# Editing a minibinder against Dialister Csn2

The starting design is an 82-residue helical minibinder that lays its third helix across strands and loops of Csn2, a type II-A CRISPR-associated protein from Dialister.

Target sequence: MKLVHQDWEKAVILNDEKVPLISIENPLCLYHTLKELEEESRTGIGNFMLSEDSQILDMKKRFLFVASPWDMDLNDRKLTTKLLLRLTGEAQNEIYERKSEELCSAIQNWLEKLTMDMPLPVTYDLDVDLEALLKAFHVHLEEQGESLAEKMLIFMKSWDILCGETAFAFYGFRNLMSPEERPLFYENAKEENLNFVLLEGPCHDTIEAEDLFIIDKDLCQIFE

Starting binder: DLKEKLKKVIEELASVDDPNDKFREKMIARLEAFLDILENGEGVSDDDKERAITYLLMVIHKFGGNPELVELAYEVIDEIER

Predicted complex (target, then binder):
């Protein structure tokens, strides 16, 4: 995948050998870039473009802007919806269909006994809504990972599995990882073929594993 | 033929009824720079091709409501990739 902006001289390659690192040293340019990324990830409309194999991808569906570690929620409504739909489908497949029918029958028998002596006209639906049953048990993804780097990998992988191949822009996350954690995170992300870019203000002590794109204080574009 | 198709994209892009769009003016300038590289006969680097494809995809993205421009832009991309 490639991330493109109308003002950029080159596309940023998200799944290359090196991790894309964008450093914007001009404060107004940084502010406007962050605002545009946030807006376009929600609306799909703006001056950015996501592409793959000379085809334009829908940024609203295929792109996520993450401005804070607290915004990485494995139980985001979109993820939870996809998880429950997938599990409901599996519960009705050839392997589990019979077990799911037996469970539904057991619940119906329990309701019949529970309501039998009630001095009111109690009724209920005969068919069990399997998705609603999963919700009643609060089926959800367990929050995992001890480090920020581990949480980022789990977050990106969960989106890729449940929602399809997704591109991510992380703002300010590079400086929240230690110099020892960064190379390990990059290696693991490359192994998983994850599509992401690190976005920062001024950056220091870049490493060979990072593909650096600088927009300096005078708005000059430097590709290293 | 690539040069002729590229000229058609530039002409169609210049005819779009949005004279205040800085994006349109910037893309015309970038595509004209690529045309100059083609016309000088010195050869075209893979970097020049990748940039040109990127600019054409941005035109398609921005002007998706203009089917003639979109078709012309995709034809140029196909010629570059051939």
């Amino acid at each position: 995948m490639k991330l493109v902006h109308q003002d950029w001289e080159k596309a940023v390659i998200l799944n290359d050998e090196k991790v894309p690192l964008i450093s914007i040293e001009n404060p107004l340019c940084l502010y406007h870039t962050l605002k545009e990324l946030e807006e376009e990830s929600r609306t799909g409309i703006g001056n950015f473009m996501l592409s793959e194999d000379s085809q334009i991808l829908d940024m609203k569906k295929r792109f996520l802007f993450v401005a804070s570690p607290w915004d990485m929620d494995l139980n985001d409504r979109k993820l939870t919806t996809k998880l429950l739909l997938r599990l409901t489908g599996e519960a009705q497949n050839e392997i589990y269909e019979r077990k799911s029918e037996e469970l539904c029958s057991a619940i119906q028998n329990w309701l019949e006994k529970l309501t039998m002596d009630m001095p009111l006209p109690v009724t209920y639906d005969l068919d069990v809504d399997l998705e609603a049953l999963l919700k009643a048990f609060h089926v959800h993804l367990e929050e995992q990972g001890e480090s920020l780097a581990e949480k980022m990998l789990i977050f990106m992988k969960s989106w890729d599995i449940l929602c399809g191949e997704t591109a991510f822009a992380f703002y300010g996350f590079r400086n929240l990882m230690s110099p020892e954690e960064r190379p390990l995170f990059y290696e693991n992300a490359k192994e998983e073929n994850l599509n992401f870019v690190l976005l920062e203000g001024p950056c220091h002590d870049t490493i060979e594993a990072e593909d650096l794109f600088i927009i300096d204080k005078d708005l000059c574009q430097i590709f290293e | 033929d690539l040069k002729e198709k590229l000229k058609k994209v530039i002409e169609e892009l210049a005819s779009v009824d949005d004279p205040n769009d800085k994006f349109r003016e910037k893309m015309i300038a970038r595509l004209e720079a690529f045309l100059d590289i083609l016309e000088n006969g010195e050869g075209v680097s893979d970097d020049d091709k990748e940039r040109a494809i990127t600019y054409l995809l941005m035109v398609i993205h921005k002007f998706g409501g203009n089917p003639e421009l979109v078709e012309l832009a995709y034809e140029v991309i196909d010629e570059i990739e051939r």

The binder's Thr54, Leu57, Met58 and Ile60 cover a hydrophobic patch formed by target Val4, Met49 and Ile56. From helix 2, Lys26 and Arg30 form salt bridges with target Asp7 and Glu9. This design is the first reference, the running best on which each trial is built and judged. All structures and binding outcomes here are computed, with no measurements behind them.

## 1. K26N/M58Y

With K26N/M58Y, the modelled interaction gets weaker. Tyr58 keeps methionine's contacts and adds hydrogen bonds to the target backbone at Gln6 and Asn47. However, Asn26 loses the bridge to target Asp7, while binder Arg30 and Asp47 lose their links to Gln6 and Lys10. These losses may outweigh the new bonds.

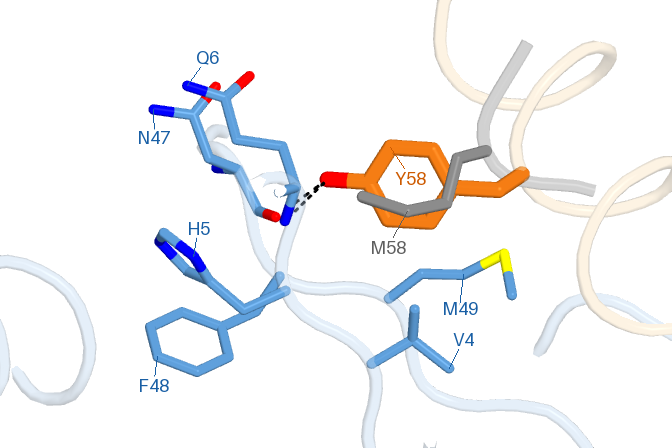
M58Y near target Val4, Gln6, Asn47 and Met49, with the old side chain gray, the new one orange and target residues blue. Throughout, dashed lines are the polar contacts of just the one model drawn; the text counts only contacts that most of the models share.

## 2. R30S/L57F/I60T

R30S/L57F/I60T makes the modelled interaction much weaker, and the binder cannot be placed reliably. Serine is probably too short to replace Arg30's bonds to target Gln6 and Glu9, and two hydrophobic contacts are altered at the same time.

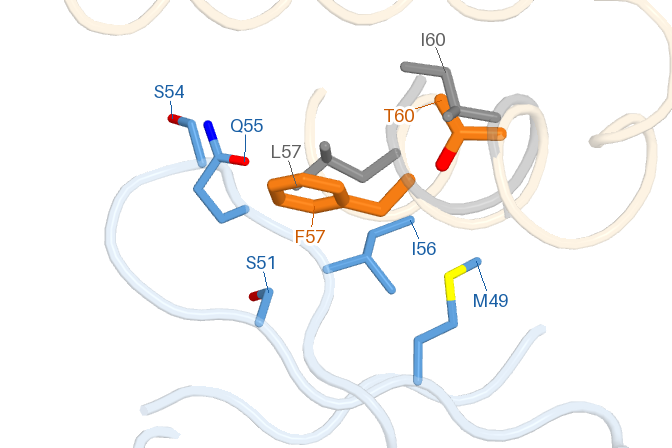
L57F and I60T beside target Met49, Ser54 and Ile56.

## 3. I53Y/L57S/M58Y

The modelled interaction weakens sharply under I53Y/L57S/M58Y, leaving no dependable binding geometry. Leu57 and Met58 both rest on target Met49 in the reference, so a small polar serine beside a bulky tyrosine plausibly spoils the central fit.

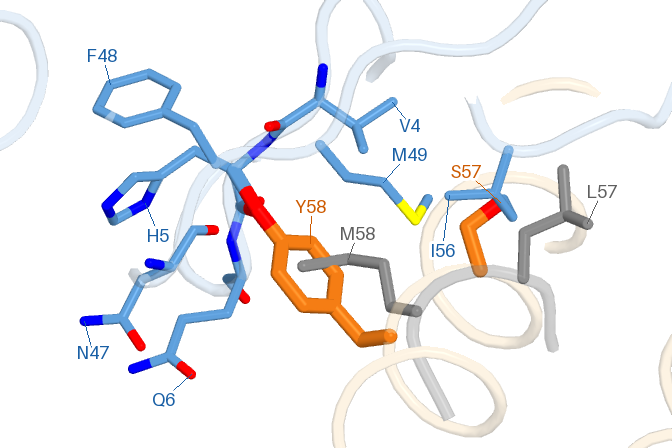
M58Y and L57S with target Val4, Gln6, Met49 and Ile56.

## 4. K26R/H61Y

K26R/H61Y leaves the modelled interaction about the same. Arg26 preserves the positive charge and the bridge to target Asp7. Tyr61 keeps histidine's contacts with target Phe48 and Met49 and also reaches Glu40, Gly44 and Ile56. The extra contacts bring no clear gain, and neither edit is kept.

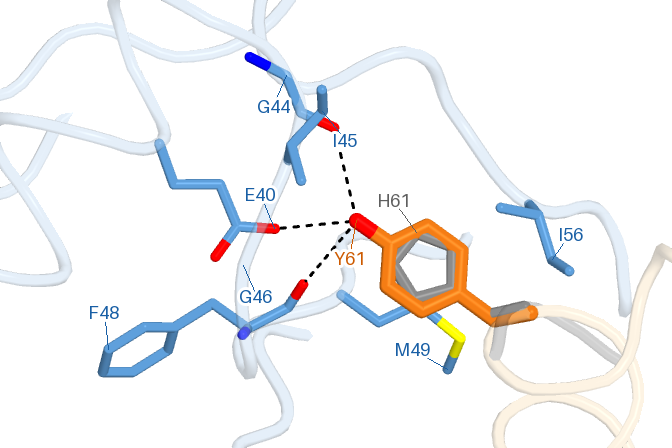
H61Y among target Glu40, Gly44, Phe48, Met49 and Ile56.

## 5. E50K/L57M/I60A

After E50K/L57M/I60A, the modelled interaction is far weaker and the binder's placement uncertain. Lys50 puts a positive charge where glutamate paired with target Lys2, and Ala60 removes most of a side chain that covered Ile56. Either could hurt, as could replacing Leu57.

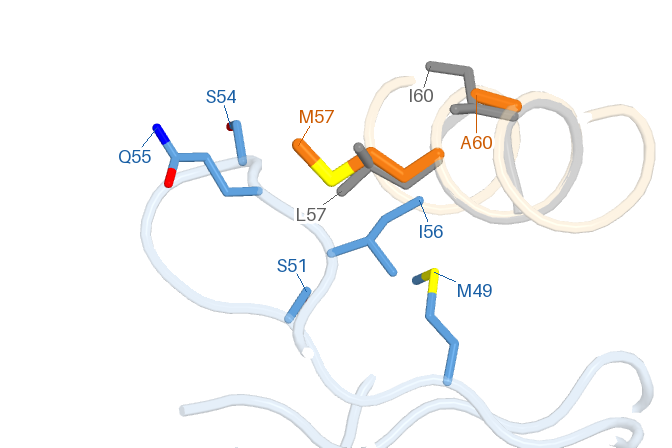
L57M and I60A overlaid on the reference pose, near target Met49, Ser54 and Ile56.

## 6. K3I/R24P

K3I/R24P makes no appreciable difference to the modelled interaction. Neither binder position holds a steady target contact before or after, which probably explains the tolerance, although proline can strain a helix. The reference stays.

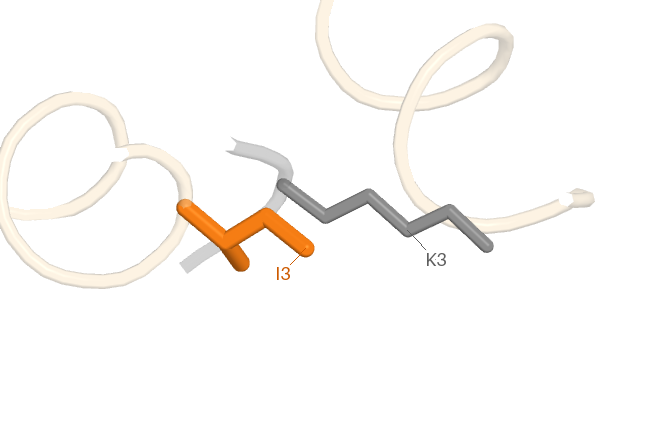
K3I, with no target residue close enough to draw.

## 7. K26R/R30Y/I60F

A much weaker modelled interaction follows K26R/R30Y/I60F, with no trustworthy arrangement of the complex. Since Arg26 is tolerated in trial 4, suspicion falls on losing Arg30's bonds to target Gln6 and Glu9, or on fitting phenylalanine against target Ile56.

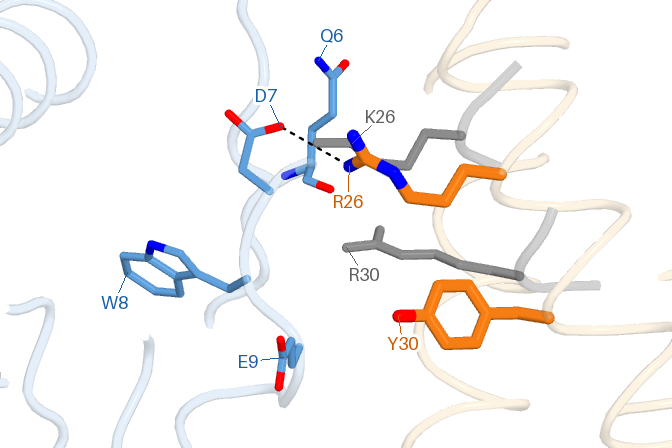
K26R and R30Y beside target Gln6, Asp7, Trp8 and Glu9.

## 8. I53Q/Y74A

I53Q/Y74A weakens the modelled interaction. Both original side chains only graze target Ser54, and neither replacement makes a lasting contact. Such small losses do not readily explain the result.

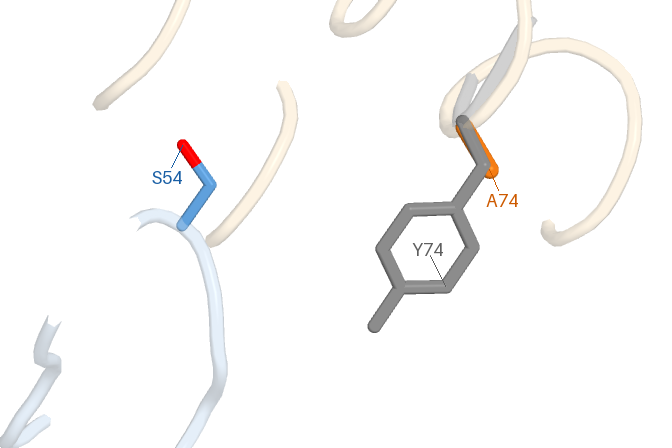
Y74A near target Ser54.

## 9. Y55L/L57M/K62T

With Y55L/L57M/K62T, the modelled interaction comes out weaker. Met57 touches more of the target and Thr62 bonds to Gln6, but Leu55 has no hydroxyl and loses tyrosine's hydrogen bonds to Glu9. Binder Arg30, Asp47 and Met58 also lose contacts with target Gln6, Lys10 and Val4, respectively, suggesting a wider disturbance.

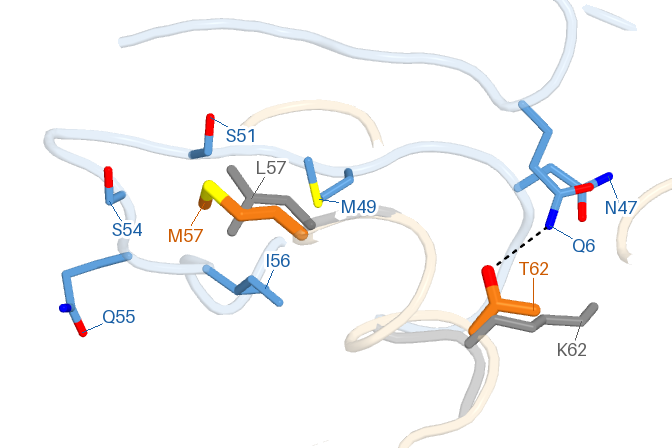
L57M and K62T with target Gln6, Asn47, Met49, Ser54 and Ile56.

## 10. L57F/E81H

L57F/E81H greatly weakens the modelled interaction, and no convincing docking emerges. A rigid ring may fit poorly where leucine meets target Met49 and Ser54, but replacing Glu81, which hydrogen-bonds to Ser54, could also matter.

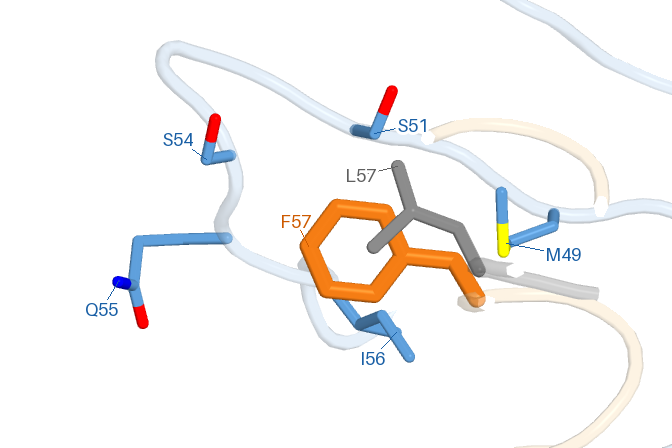
L57F beside target Met49, Ser54 and Ile56.

## 11. D47P/K62R

The modelled interaction holds roughly level with D47P/K62R, and the edits are not kept. Pro47 gives up the salt bridge to target Lys10, while Arg62 only brushes Gln6 and Asn47. That bridge therefore looks dispensable.

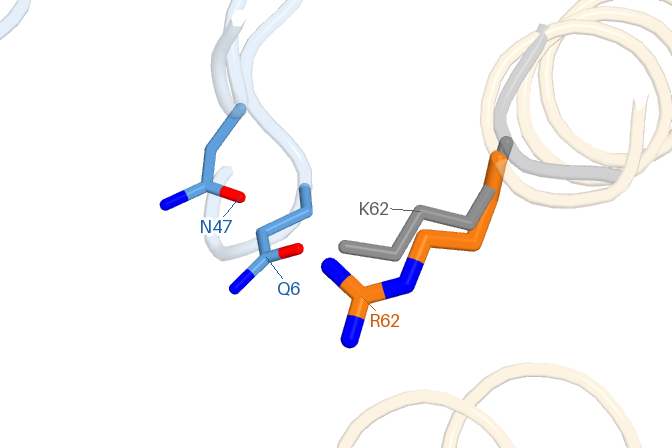
K62R near target Gln6 and Asn47.

## 12. K26E/R30I/E50L

K26E/R30I/E50L leaves the modelled interaction far weaker, without a reliable pose. The edits remove the binder's charge partners for target Asp7, Glu9 and Lys2, and Glu26 may also repel Asp7.

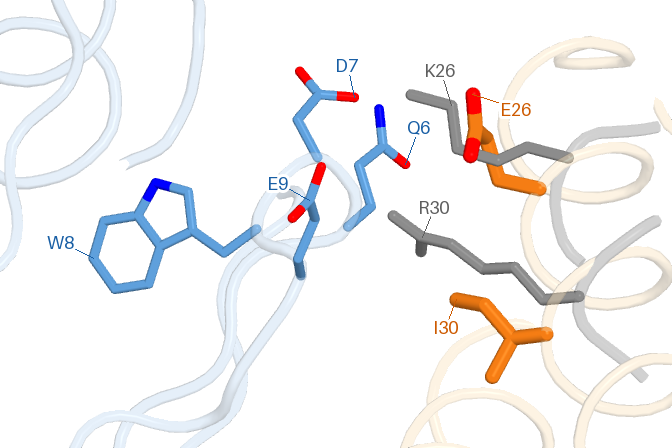
R30I and K26E beside target Gln6, Asp7, Trp8 and Glu9.

## 13. L31A/T54E

With L31A/T54E, the modelled interaction gets stronger, and this becomes the reference. Glu54 trades threonine's contact with target Val4 for a salt bridge to Lys2 and a hydrogen bond to Ser51. Binder His61 gains a bond to target Glu40, while Asp47 loses its bridge to Lys10. Ala31 has no steady target contact, so the new acid is the likelier cause, though it is not tested alone.

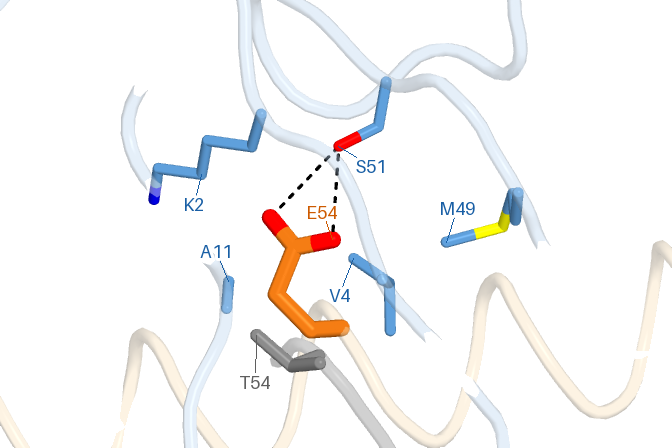
T54E among target Lys2, Val4 and Ser51.

## 14. D17E/E54D/H61K

D17E/E54D/H61K strengthens the modelled interaction, and all three edits carry forward. The shorter Asp54 keeps the bridge to target Lys2 and sits against Val4, giving up the Ser51 bond. Lys61 turns histidine's hydrogen bond with target Glu40 into a salt bridge, retaining contacts with Gly46, Phe48 and Met49. Either change could help, whereas Glu17 makes no stable contact.

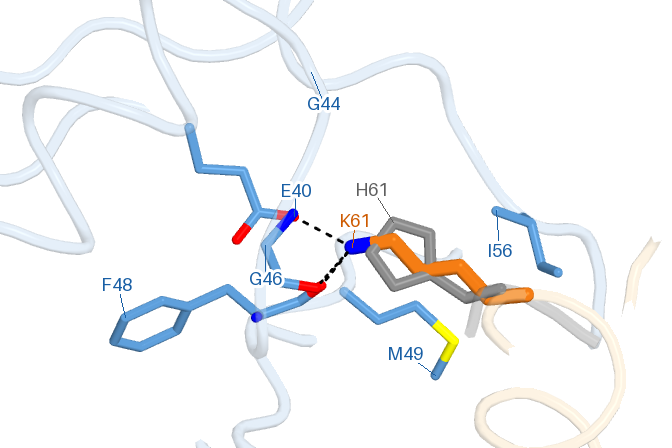
H61K with target Glu40, Gly46, Phe48 and Met49.

## 15. M27W/Y55E/L57Y

The modelled interaction becomes much weaker with M27W/Y55E/L57Y. Glu55 loses the hydrogen bond to target Glu9's backbone and may be repelled by its side chain. Tyr57 keeps leucine's contacts and bonds to the Ser54 backbone, but binder Lys61 comes off Met49, and Trp27 loses a light touch on Gln6. A new bond from binder Arg51 to Glu9's backbone evidently does not compensate.

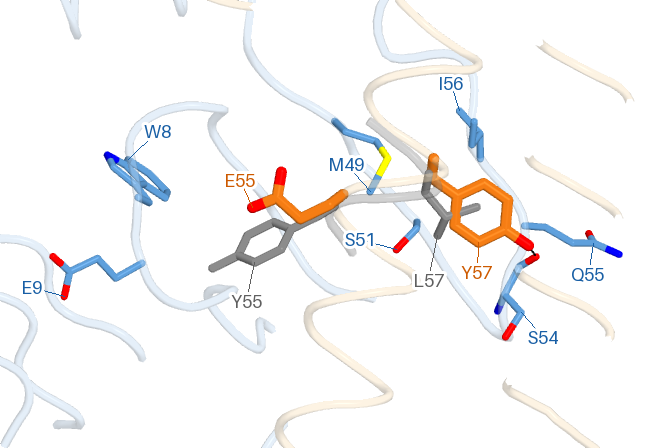
L57Y and Y55E near target Glu9, Met49, Ser54 and Ile56.

## 16. R30K/D54E

R30K/D54E yields a weaker modelled interaction. Glu54 still meets target Lys2 and Val4 and adds Ala11, but Lys30 loses both the Gln6 backbone bond and the Glu9 bridge. This suggests that charge alone is insufficient at position 30, where arginine's broad guanidinium group can serve both partners.

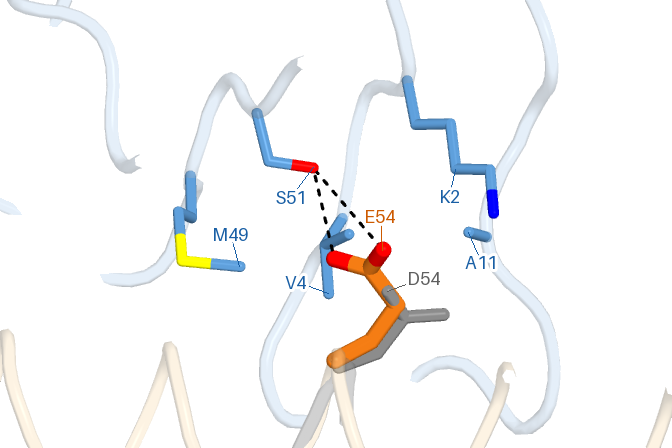
D54E beside target Lys2, Val4 and Ala11.

## 17. E50D/Y55R/D78A

E50D/Y55R/D78A gives a stronger modelled interaction and becomes the reference. Arg55 replaces tyrosine's bond to the backbone of target Glu9 with a salt bridge to its side chain. That pairing is the most plausible cause, since position 50 still only skims Lys2 and position 78 has no steady contact.

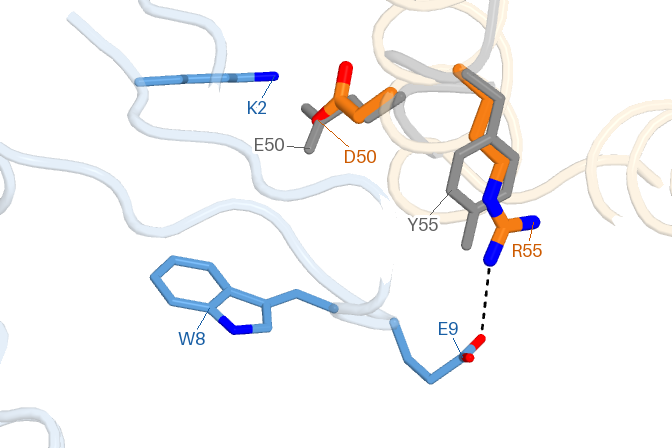
Y55R and E50D with target Lys2, Trp8 and Glu9.

## 18. R51S/D54S/K62R

Under R51S/D54S/K62R, the modelled interaction gets far weaker. Ser51 removes a positive charge near target Lys10, but Ser54 loses the Lys2 bridge and Arg62 the Gln6 bond. Binder Arg55 also exchanges its Glu9 bridge for a backbone bond to Trp8. Binder Asp50 picks up Lys2, apparently without making up the difference.

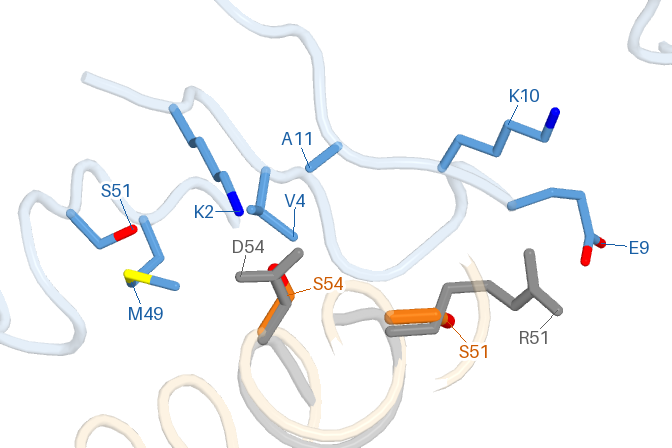
D54S and R51S near target Lys2, Val4, Glu9 and Lys10.

## What this target wants from a binder

The best design comes from trial 17 and carries D17E/L31A/E50D/T54D/Y55R/H61K/D78A. Its modelled interaction is far stronger than the starting design's, and its interface is confidently predicted.

Final binder: DLKEKLKKVIEELASVEDPNDKFREKMIARAEAFLDILENGEGVSDDDKDRAIDRLLMVIKKFGGNPELVELAYEVIAEIER

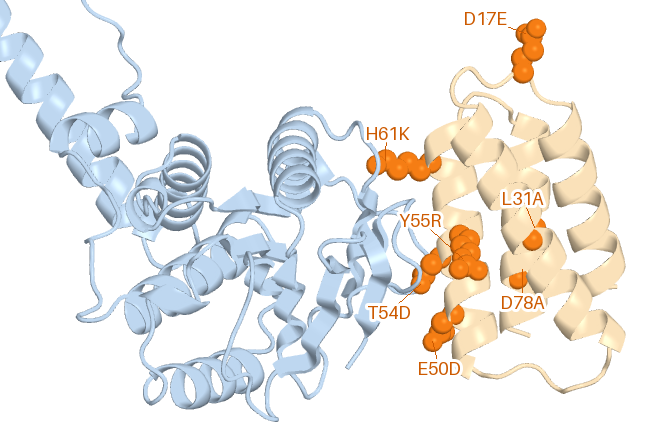
The final complex, with the target pale blue, the binder pale orange and side chains that differ from the start as orange spheres.

The predictions favor a nonaromatic hydrophobic centre, with binder Leu57, Met58 and Ile60 over target Val4, Met49 and Ile56. Every trial that alters this centre fares worse, though always with other edits present.

Around it, they favor matched charges: an acid at binder position 54 for target Lys2, lysine or arginine at 26 for Asp7, arginines at 30 and 55 for Glu9, and lysine at 61 for Glu40 and the nearby backbone. Hydrogen bonds from binder Lys62 to Gln6 and Asn47, and from Glu81 to Ser54, complete the rim.

The same predictions argue against shrinking the central side chains or making them aromatic, replacing Arg30, removing the acid at 54, or facing target Asp7 and Glu9 with acids. Because the edits come in groups, each of these preferences remains an inference.